# A helical minibinder against a DUF4258 protein

The starting design is an 88-residue minibinder that lays its second and third helices against a DUF4258 domain-containing protein from Gammaproteobacteria. All structures and outcomes here are computer predictions, not measurements.

Target sequence: MHISKHAQVRMQQRAISTRTLNILNQYGRKVHDGHKGIIVFLDKKAKDRIRMDLPKQEYLKIERKLDVYCVESDGQIITVGHRYKPVHH

Starting design: SEAFLRRFVSENRALFEAMAPRLKGKIPYERFVLRAARYLDEAYGIPLREAIEFVDDNFEPIFRRIDTSGDGEVSREELAAFIEKYSQ

The predicted pose of the binder on its target:
Amino acid sequence: MHISKHAQVRMQQRAISTRTLNILNQYGRKVHDGHKGIIVFLDKKAKDRIRMDLPKQEYLKIERKLDVYCVESDGQIITVGHRYKPVHH
Amino acid sequence: SEAFLRRFVSENRALFEAMAPRLKGKIPYERFVLRAARYLDEAYGIPLREAIEFVDDNFEPIFRRIDTSGDGEVSREELAAFIEKYSQ
């Protein structure tokens, strides 16, 4: 897993840990937007697998930190962030 | 500020206009970043990594201003309205 300098800065600014990024790398769904770039995020199926794979106490520590994405180019993570949640009525 | 937004739109007009037809439905920020970066790569030869960095460095607060519905995604209609509002 290759993390760019820009992504390292974003991890600190956006409070995204290396543990969270490793989870994203291991369980994340990859979406190709018709070009060389890749978006990686945790869909519901991924979150369910994480919940089943971790001890309950460990899952509870991270469950609120799983709405994350990264953007990759040429095998390198260029940026990371929190997924924006929809406004509920 | 409104002056900042007018300058930002003016300086990035070609990117904004190119993005409007590429917004089929509503898209979240991370997808907006990659599509805008793809335009910069295709139109100006800016390596995709650098283009992603540029868009992510400059567009996150702008994206929130375009997203007038506040639903975390941007539509073609929201983008068109933003461009019109801050164009002279």

Helix 2 of the binder rests on the target's strand residues Ile39 and Tyr69 and on its loop around Asp33 and His35. Helix 3 crosses the target's Val71 and Ile78, then presents a run of acidic side chains to its His6, Arg10 and Arg14. Each mutant is compared with the baseline, the best design so far, and mutated positions always belong to the binder.

## 1. Positions 49, 57 and 60

The first mutant has lysine in place of Arg49, glutamate in place of Asp57 and glutamine in place of Glu60. In the baseline, Arg49 lies against target Ile78, Asp57 hydrogen-bonds to target His6 and pairs with Arg10, and Glu60 pairs with target Arg14.

Computed binding goes down sharply, and no reliable pose emerges. Lengthening one acid and neutralizing another may disrupt the pairing with the arginines, but the three mutations cannot be judged separately.

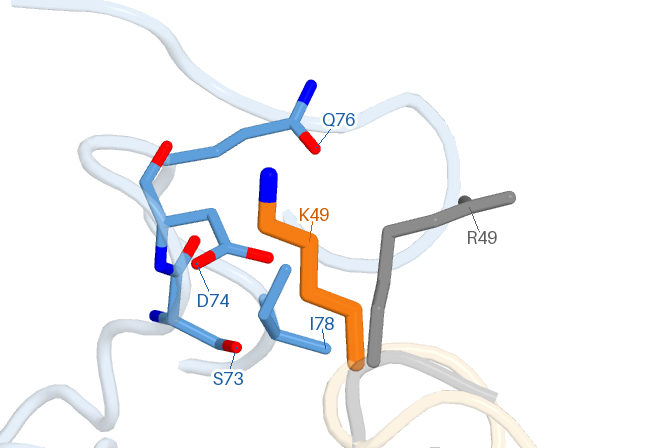
Lysine in place of Arg49, laid onto the baseline pose near target Ser73, Asp74, Gln76 and Ile78, with the old side chain gray, the new one orange and target residues blue. Here and below, any dashes link polar atoms that lie close in one sampled model; a bond that most other predictions lack is treated as absent in the text.

## 2. Position 41

Glutamine in place of Asp41 changes a helix 2 residue that hydrogen-bonds to target His35.

Computed binding goes down. Gln41 finds no lasting partner, although binder Tyr29 settles against target Tyr69. The short carboxylate probably suits the histidine better than a longer, neutral amide does.

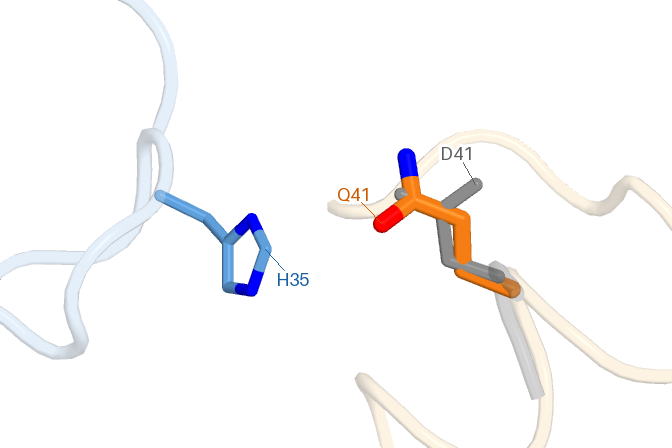
Glutamine in place of Asp41, with target His35.

## 3. Position 38

Arg38 leans on that same target histidine from helix 2, and this mutant carries lysine in its place.

Computed binding holds about level. Lysine keeps the His35 contact, so either long, basic side chain seems adequate. The baseline retains arginine.

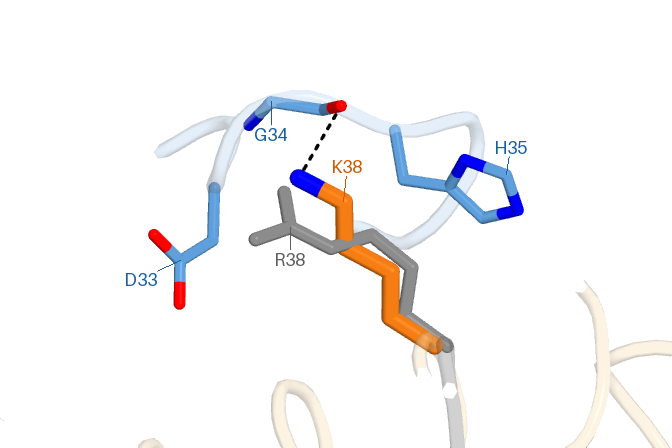
Lysine in place of Arg38, beside target Asp33, Gly34 and His35.

## 4. Position 29

Next comes threonine in place of Tyr29, a helix 2 residue that only grazes target Tyr69.

Down goes computed binding, steeply, and the binder has no dependable placement. So light a contact hardly explains this. The ring may support the binder's own fold, a job that a small, branched threonine could do poorly.

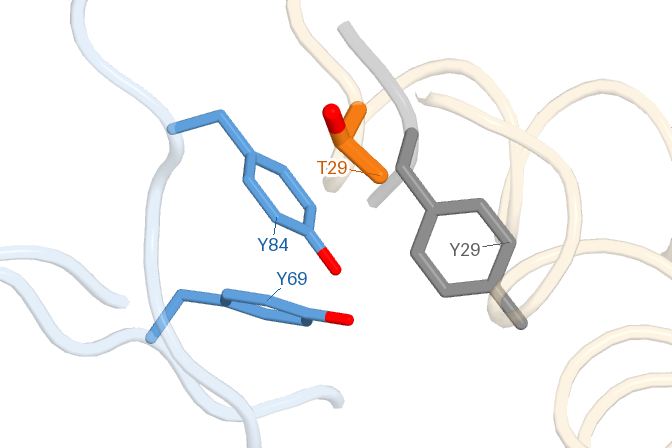
Threonine in place of Tyr29, with target Tyr69 and Tyr84.

## 5. Position 53

Lysine in place of Glu53 reverses a charge on helix 3, where the glutamate lies against target His6 and Ile78.

With this mutation, computed binding goes down. Lysine touches both residues too, so the contacts give no explanation. Added positive charge near the target's basic helix is one possible cause.

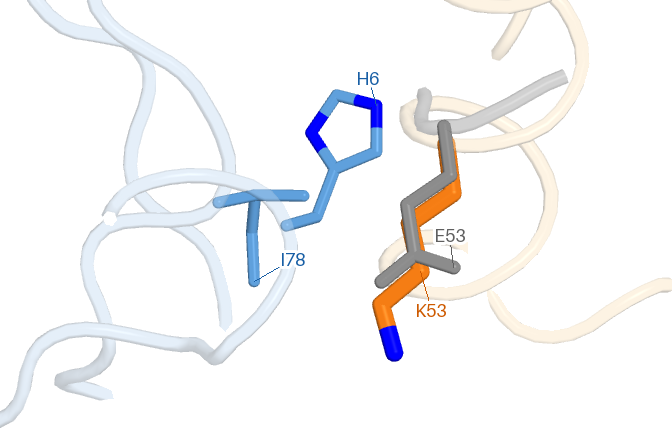
Lysine in place of Glu53, with target His6 and Ile78.

## 6. Position 72

In a binder loop, Gly72 just brushes target Tyr84. The mutant has phenylalanine in its place.

Computed binding is essentially unmoved. The new ring does pack against Tyr84, but this peripheral contact apparently yields no net benefit, and glycine stays.

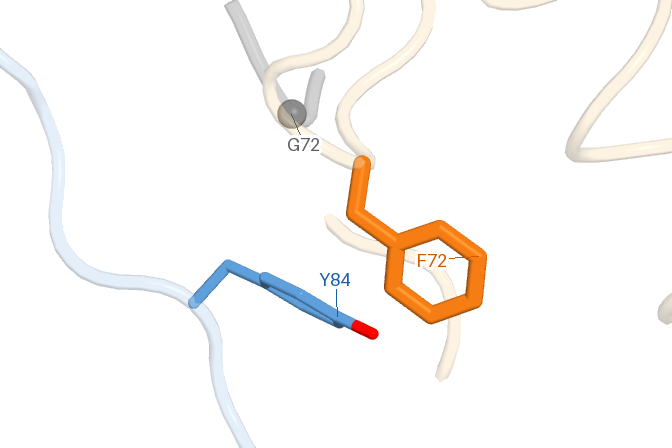
Phenylalanine in place of Gly72, with target Tyr84.

## 7. Position 53

Glutamine in place of Glu53 keeps the shape of the side chain that meets target His6 and Ile78, but removes its charge.

Computed binding goes down relative to the baseline. Both contacts survive, as they do with lysine, which hints that the negative charge helps even without a salt bridge.

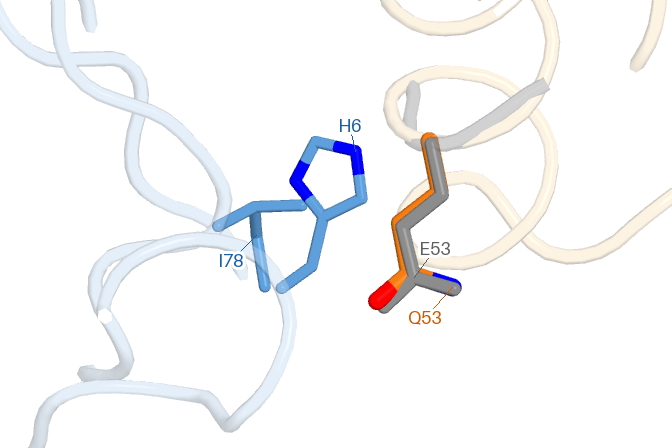
Glutamine in place of Glu53, with target His6 and Ile78.

## 8. Position 70

Valine in place of Gly70 alters another loop residue that skims target Tyr84.

There is no appreciable shift in computed binding. Valine makes only glancing contact with target Tyr84 and Val87, probably too little to matter, and is not kept.

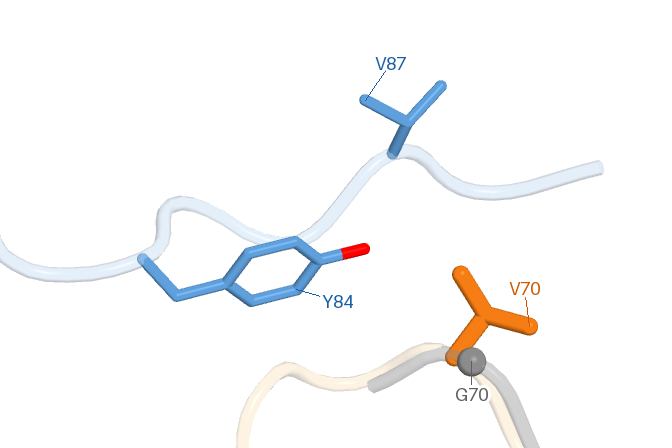
Valine in place of Gly70, near target Tyr84 and Val87.

## 9. Positions 56, 60 and 71

This mutant combines glycine in place of Asp56, arginine in place of Glu60 and serine in place of Asp71. Asp56 packs against target His6 and Thr79, hydrogen-bonds to the threonine and pairs with Arg10 and Arg14. Glu60 also pairs with target Arg14, while Asp71, in the loop, grazes target Tyr84 and Pro86.

Computed binding goes down a long way, leaving no trustworthy pose. Stripping away a well-connected acid while setting a positive charge opposite target Arg14 is a plausible cause, though each mutation's share is unknown.

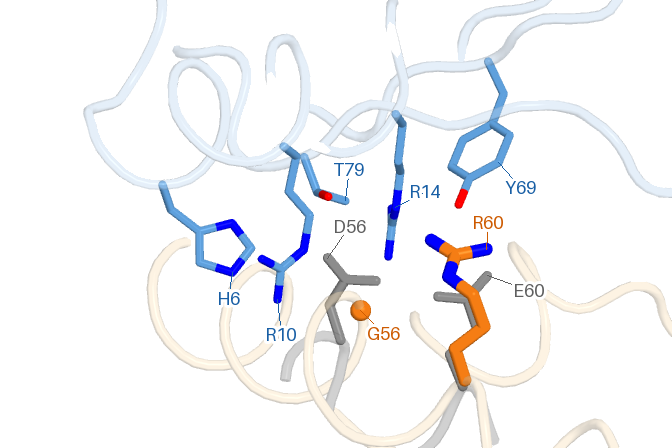
Glycine in place of Asp56 and arginine in place of Glu60, laid onto the baseline pose with target His6, Arg10, Arg14, Tyr69 and Thr79.

## 10. Positions 31, 35 and 53

Here the mutations are methionine in place of Arg31, glutamine in place of Arg35 and serine in place of Glu53. Both helix 2 arginines form salt bridges with target Asp33, and Glu53 touches target His6 and Ile78.

Computed binding stays much the same, so the baseline stands. Met31 packs against target Ile39, Gln35 scarcely reaches Asp33, and Ser53 keeps only the His6 contact. The two salt bridges are dispensable in this combination. Removing two positive charges, or adding the methionine contact, may offset losing the glutamate; serine could also simply be better tolerated than lysine or glutamine.

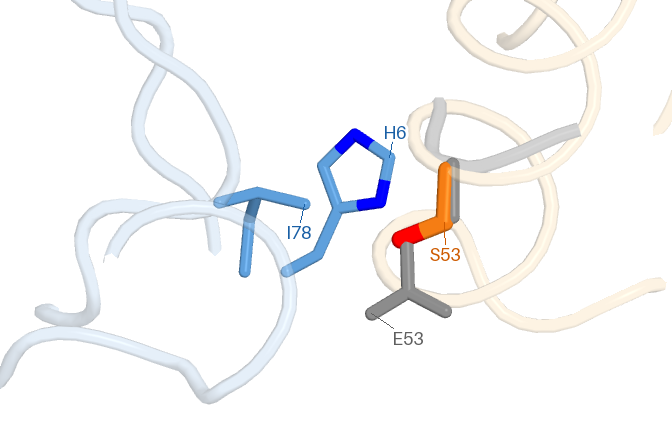
Serine in place of Glu53, with target His6 and Ile78.

## 11. Position 61

Glycine in place of Pro61 changes a helix 3 residue that makes no consistent contact with the target.

Computed binding goes up, and this mutant becomes the baseline. Glycine has no steady partner either, so the effect is presumably indirect. Proline cannot donate a backbone hydrogen bond, and removing it may let the helix settle better beside the binder's Glu60.

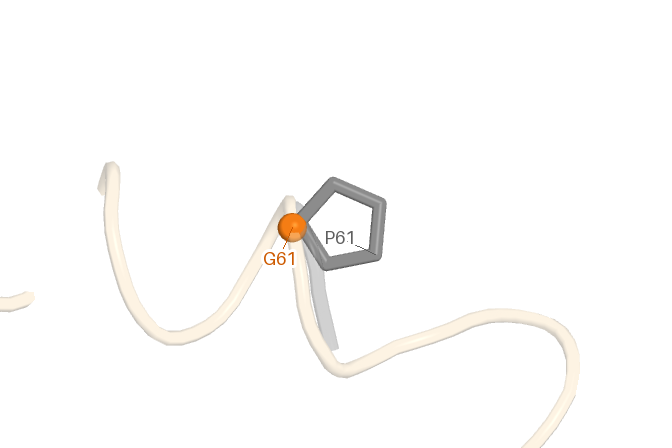
Glycine in place of Pro61, with no target residue close enough to be drawn.

## 12. Position 34

Leu34 reaches from helix 2 to target Asp33, Gly37 and Ile39. This mutant puts phenylalanine in its place.

Computed binding goes down heavily, and the complex has no convincing arrangement. The site probably fits leucine closely, leaving little room for a larger, rigid ring.

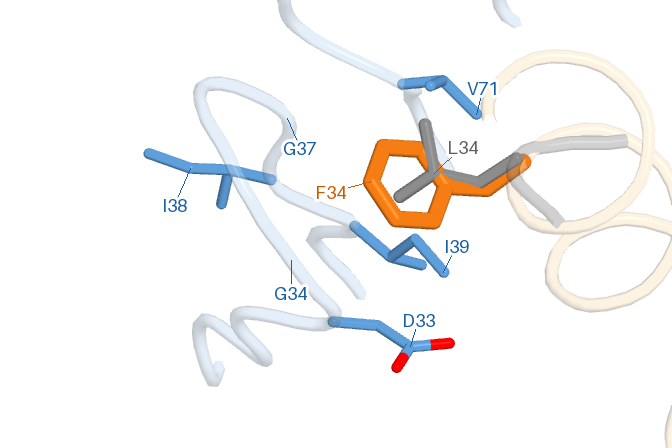
Phenylalanine in place of Leu34, among target Asp33, Gly34, Gly37, Ile38, Ile39 and Val71.

## 13. Position 30

Proline in place of Glu30 replaces a helix 2 residue that packs against target Ile39 and Tyr69 and pairs with Arg83.

The result is that computed binding goes up, and Pro30 joins Gly61 in the baseline. The salt bridge disappears but the packing remains, and binder Leu34 and Leu48 pick up contacts with target Val71 and His35, respectively. A compact, nonpolar ring likely suits this hydrophobic patch, and proline is often comfortable near the start of a helix.

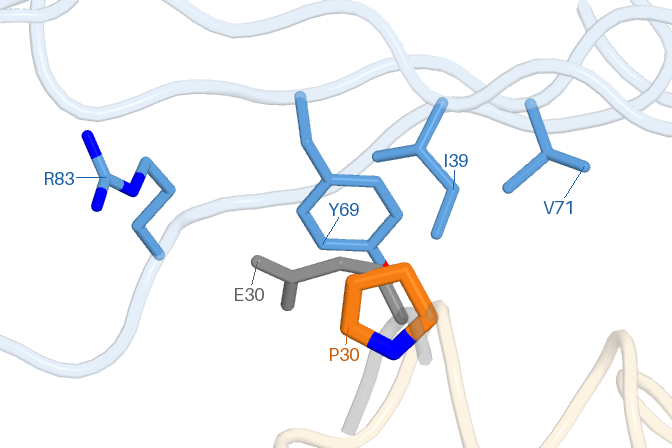
Proline in place of Glu30, with target Ile39, Tyr69, Val71 and Arg83.

## 14. Position 60

Leucine in place of Glu60 changes, by itself, the helix 3 acid that pairs with target Arg14.

Computed binding goes down by a wide margin. Leucine hardly reaches the arginine, and a new hydrogen bond from binder Arg38 to the backbone of target Asp33 does not compensate. The salt bridge appears important, consistent with both earlier triple mutants that replace this glutamate.

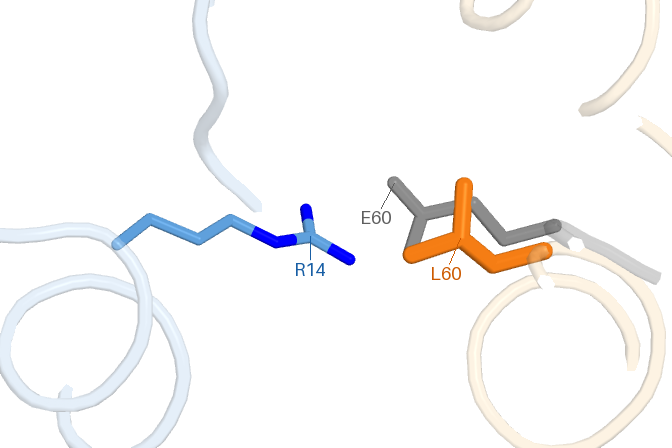
Leucine in place of Glu60, opposite target Arg14.

## 15. Position 49

Glutamine in place of Arg49 shortens and neutralizes a helix 3 side chain resting on target Ile78.

Little happens to computed binding. Glutamine preserves the packing and adds a hydrogen bond to target Gln76, apparently an even trade for the arginine. The baseline is unchanged.

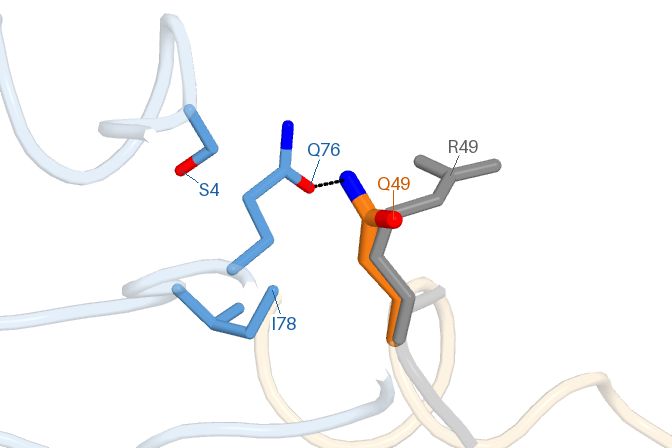
Glutamine in place of Arg49, with target Ser4, Gln76 and Ile78.

## 16. Positions 44, 48 and 49

This mutant brings together glutamate in place of Tyr44, tyrosine in place of Leu48 and glutamine in place of Arg49. Tyr44, on helix 2, has no persistent target contact. On helix 3, Leu48 packs against target His35 and Lys36, and Arg49 against target Ile78.

Computed binding goes up, and all three mutations are kept. Tyr48 extends the packing to target Gly37 and Ser73 and hydrogen-bonds to Asp33. Gln49 again meets target Gln76 and Ile78, Glu44 has no steady partner, and binder Glu42 now touches target His35. Since Gln49 alone is neutral, the tyrosine's wider reach is an attractive explanation, but no mutant separates it from the accompanying mutations.

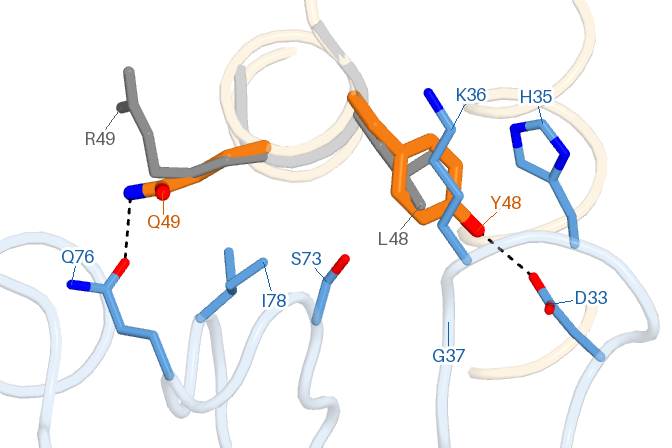
Tyrosine in place of Leu48 and glutamine in place of Arg49, with target Asp33, His35, Lys36, Gly37, Ser73, Gln76 and Ile78.

## What the target wants

The best design is this last mutant, carrying Pro30, Glu44, Tyr48, Gln49 and Gly61. Its computed binding is far above that of the start, and its interface is predicted with confidence.

Final design: SEAFLRRFVSENRALFEAMAPRLKGKIPYPRFVLRAARYLDEAEGIPYQEAIEFVDDNFEGIFRRIDTSGDGEVSREELAAFIEKYSQ

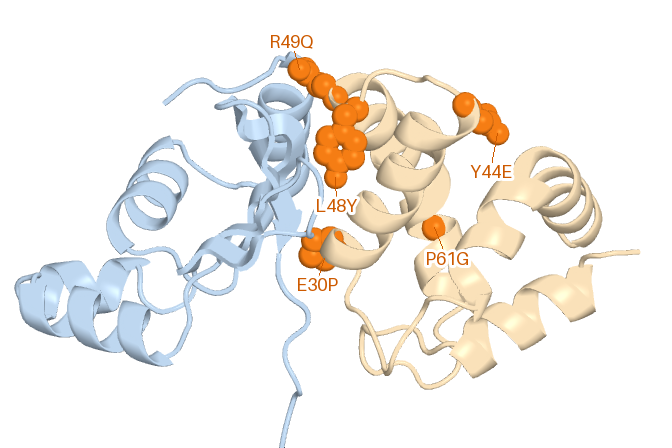
The final complex, with the target pale blue, the binder pale orange and side chains that differ from the start as orange spheres.

The predictions favor an acidic face on helix 3 opposite the target's His6, Arg10 and Arg14. Glu60 has the clearest support, and Glu53 is preferred to lysine or glutamine. Asp56 and Asp57 are well connected, though neither is tested alone.

Over the target's Ile39, Tyr69, Val71 and Ile78, they favor modest nonpolar side chains: Pro30, Leu34 and the untested Ile52. Around the target's His35 loop, the favored arrangement has Asp41, now also paired with target Lys36, and Tyr48 as part of its triple mutant. Position 38 accepts arginine or lysine, and position 49 arginine or glutamine.

The predictions argue against neutralizing Asp41 or Glu60, crowding position 34 with phenylalanine, or trimming Tyr29 to threonine. They prefer glycine to proline at position 61, and show no reward for extra bulk at loop positions 70 and 72.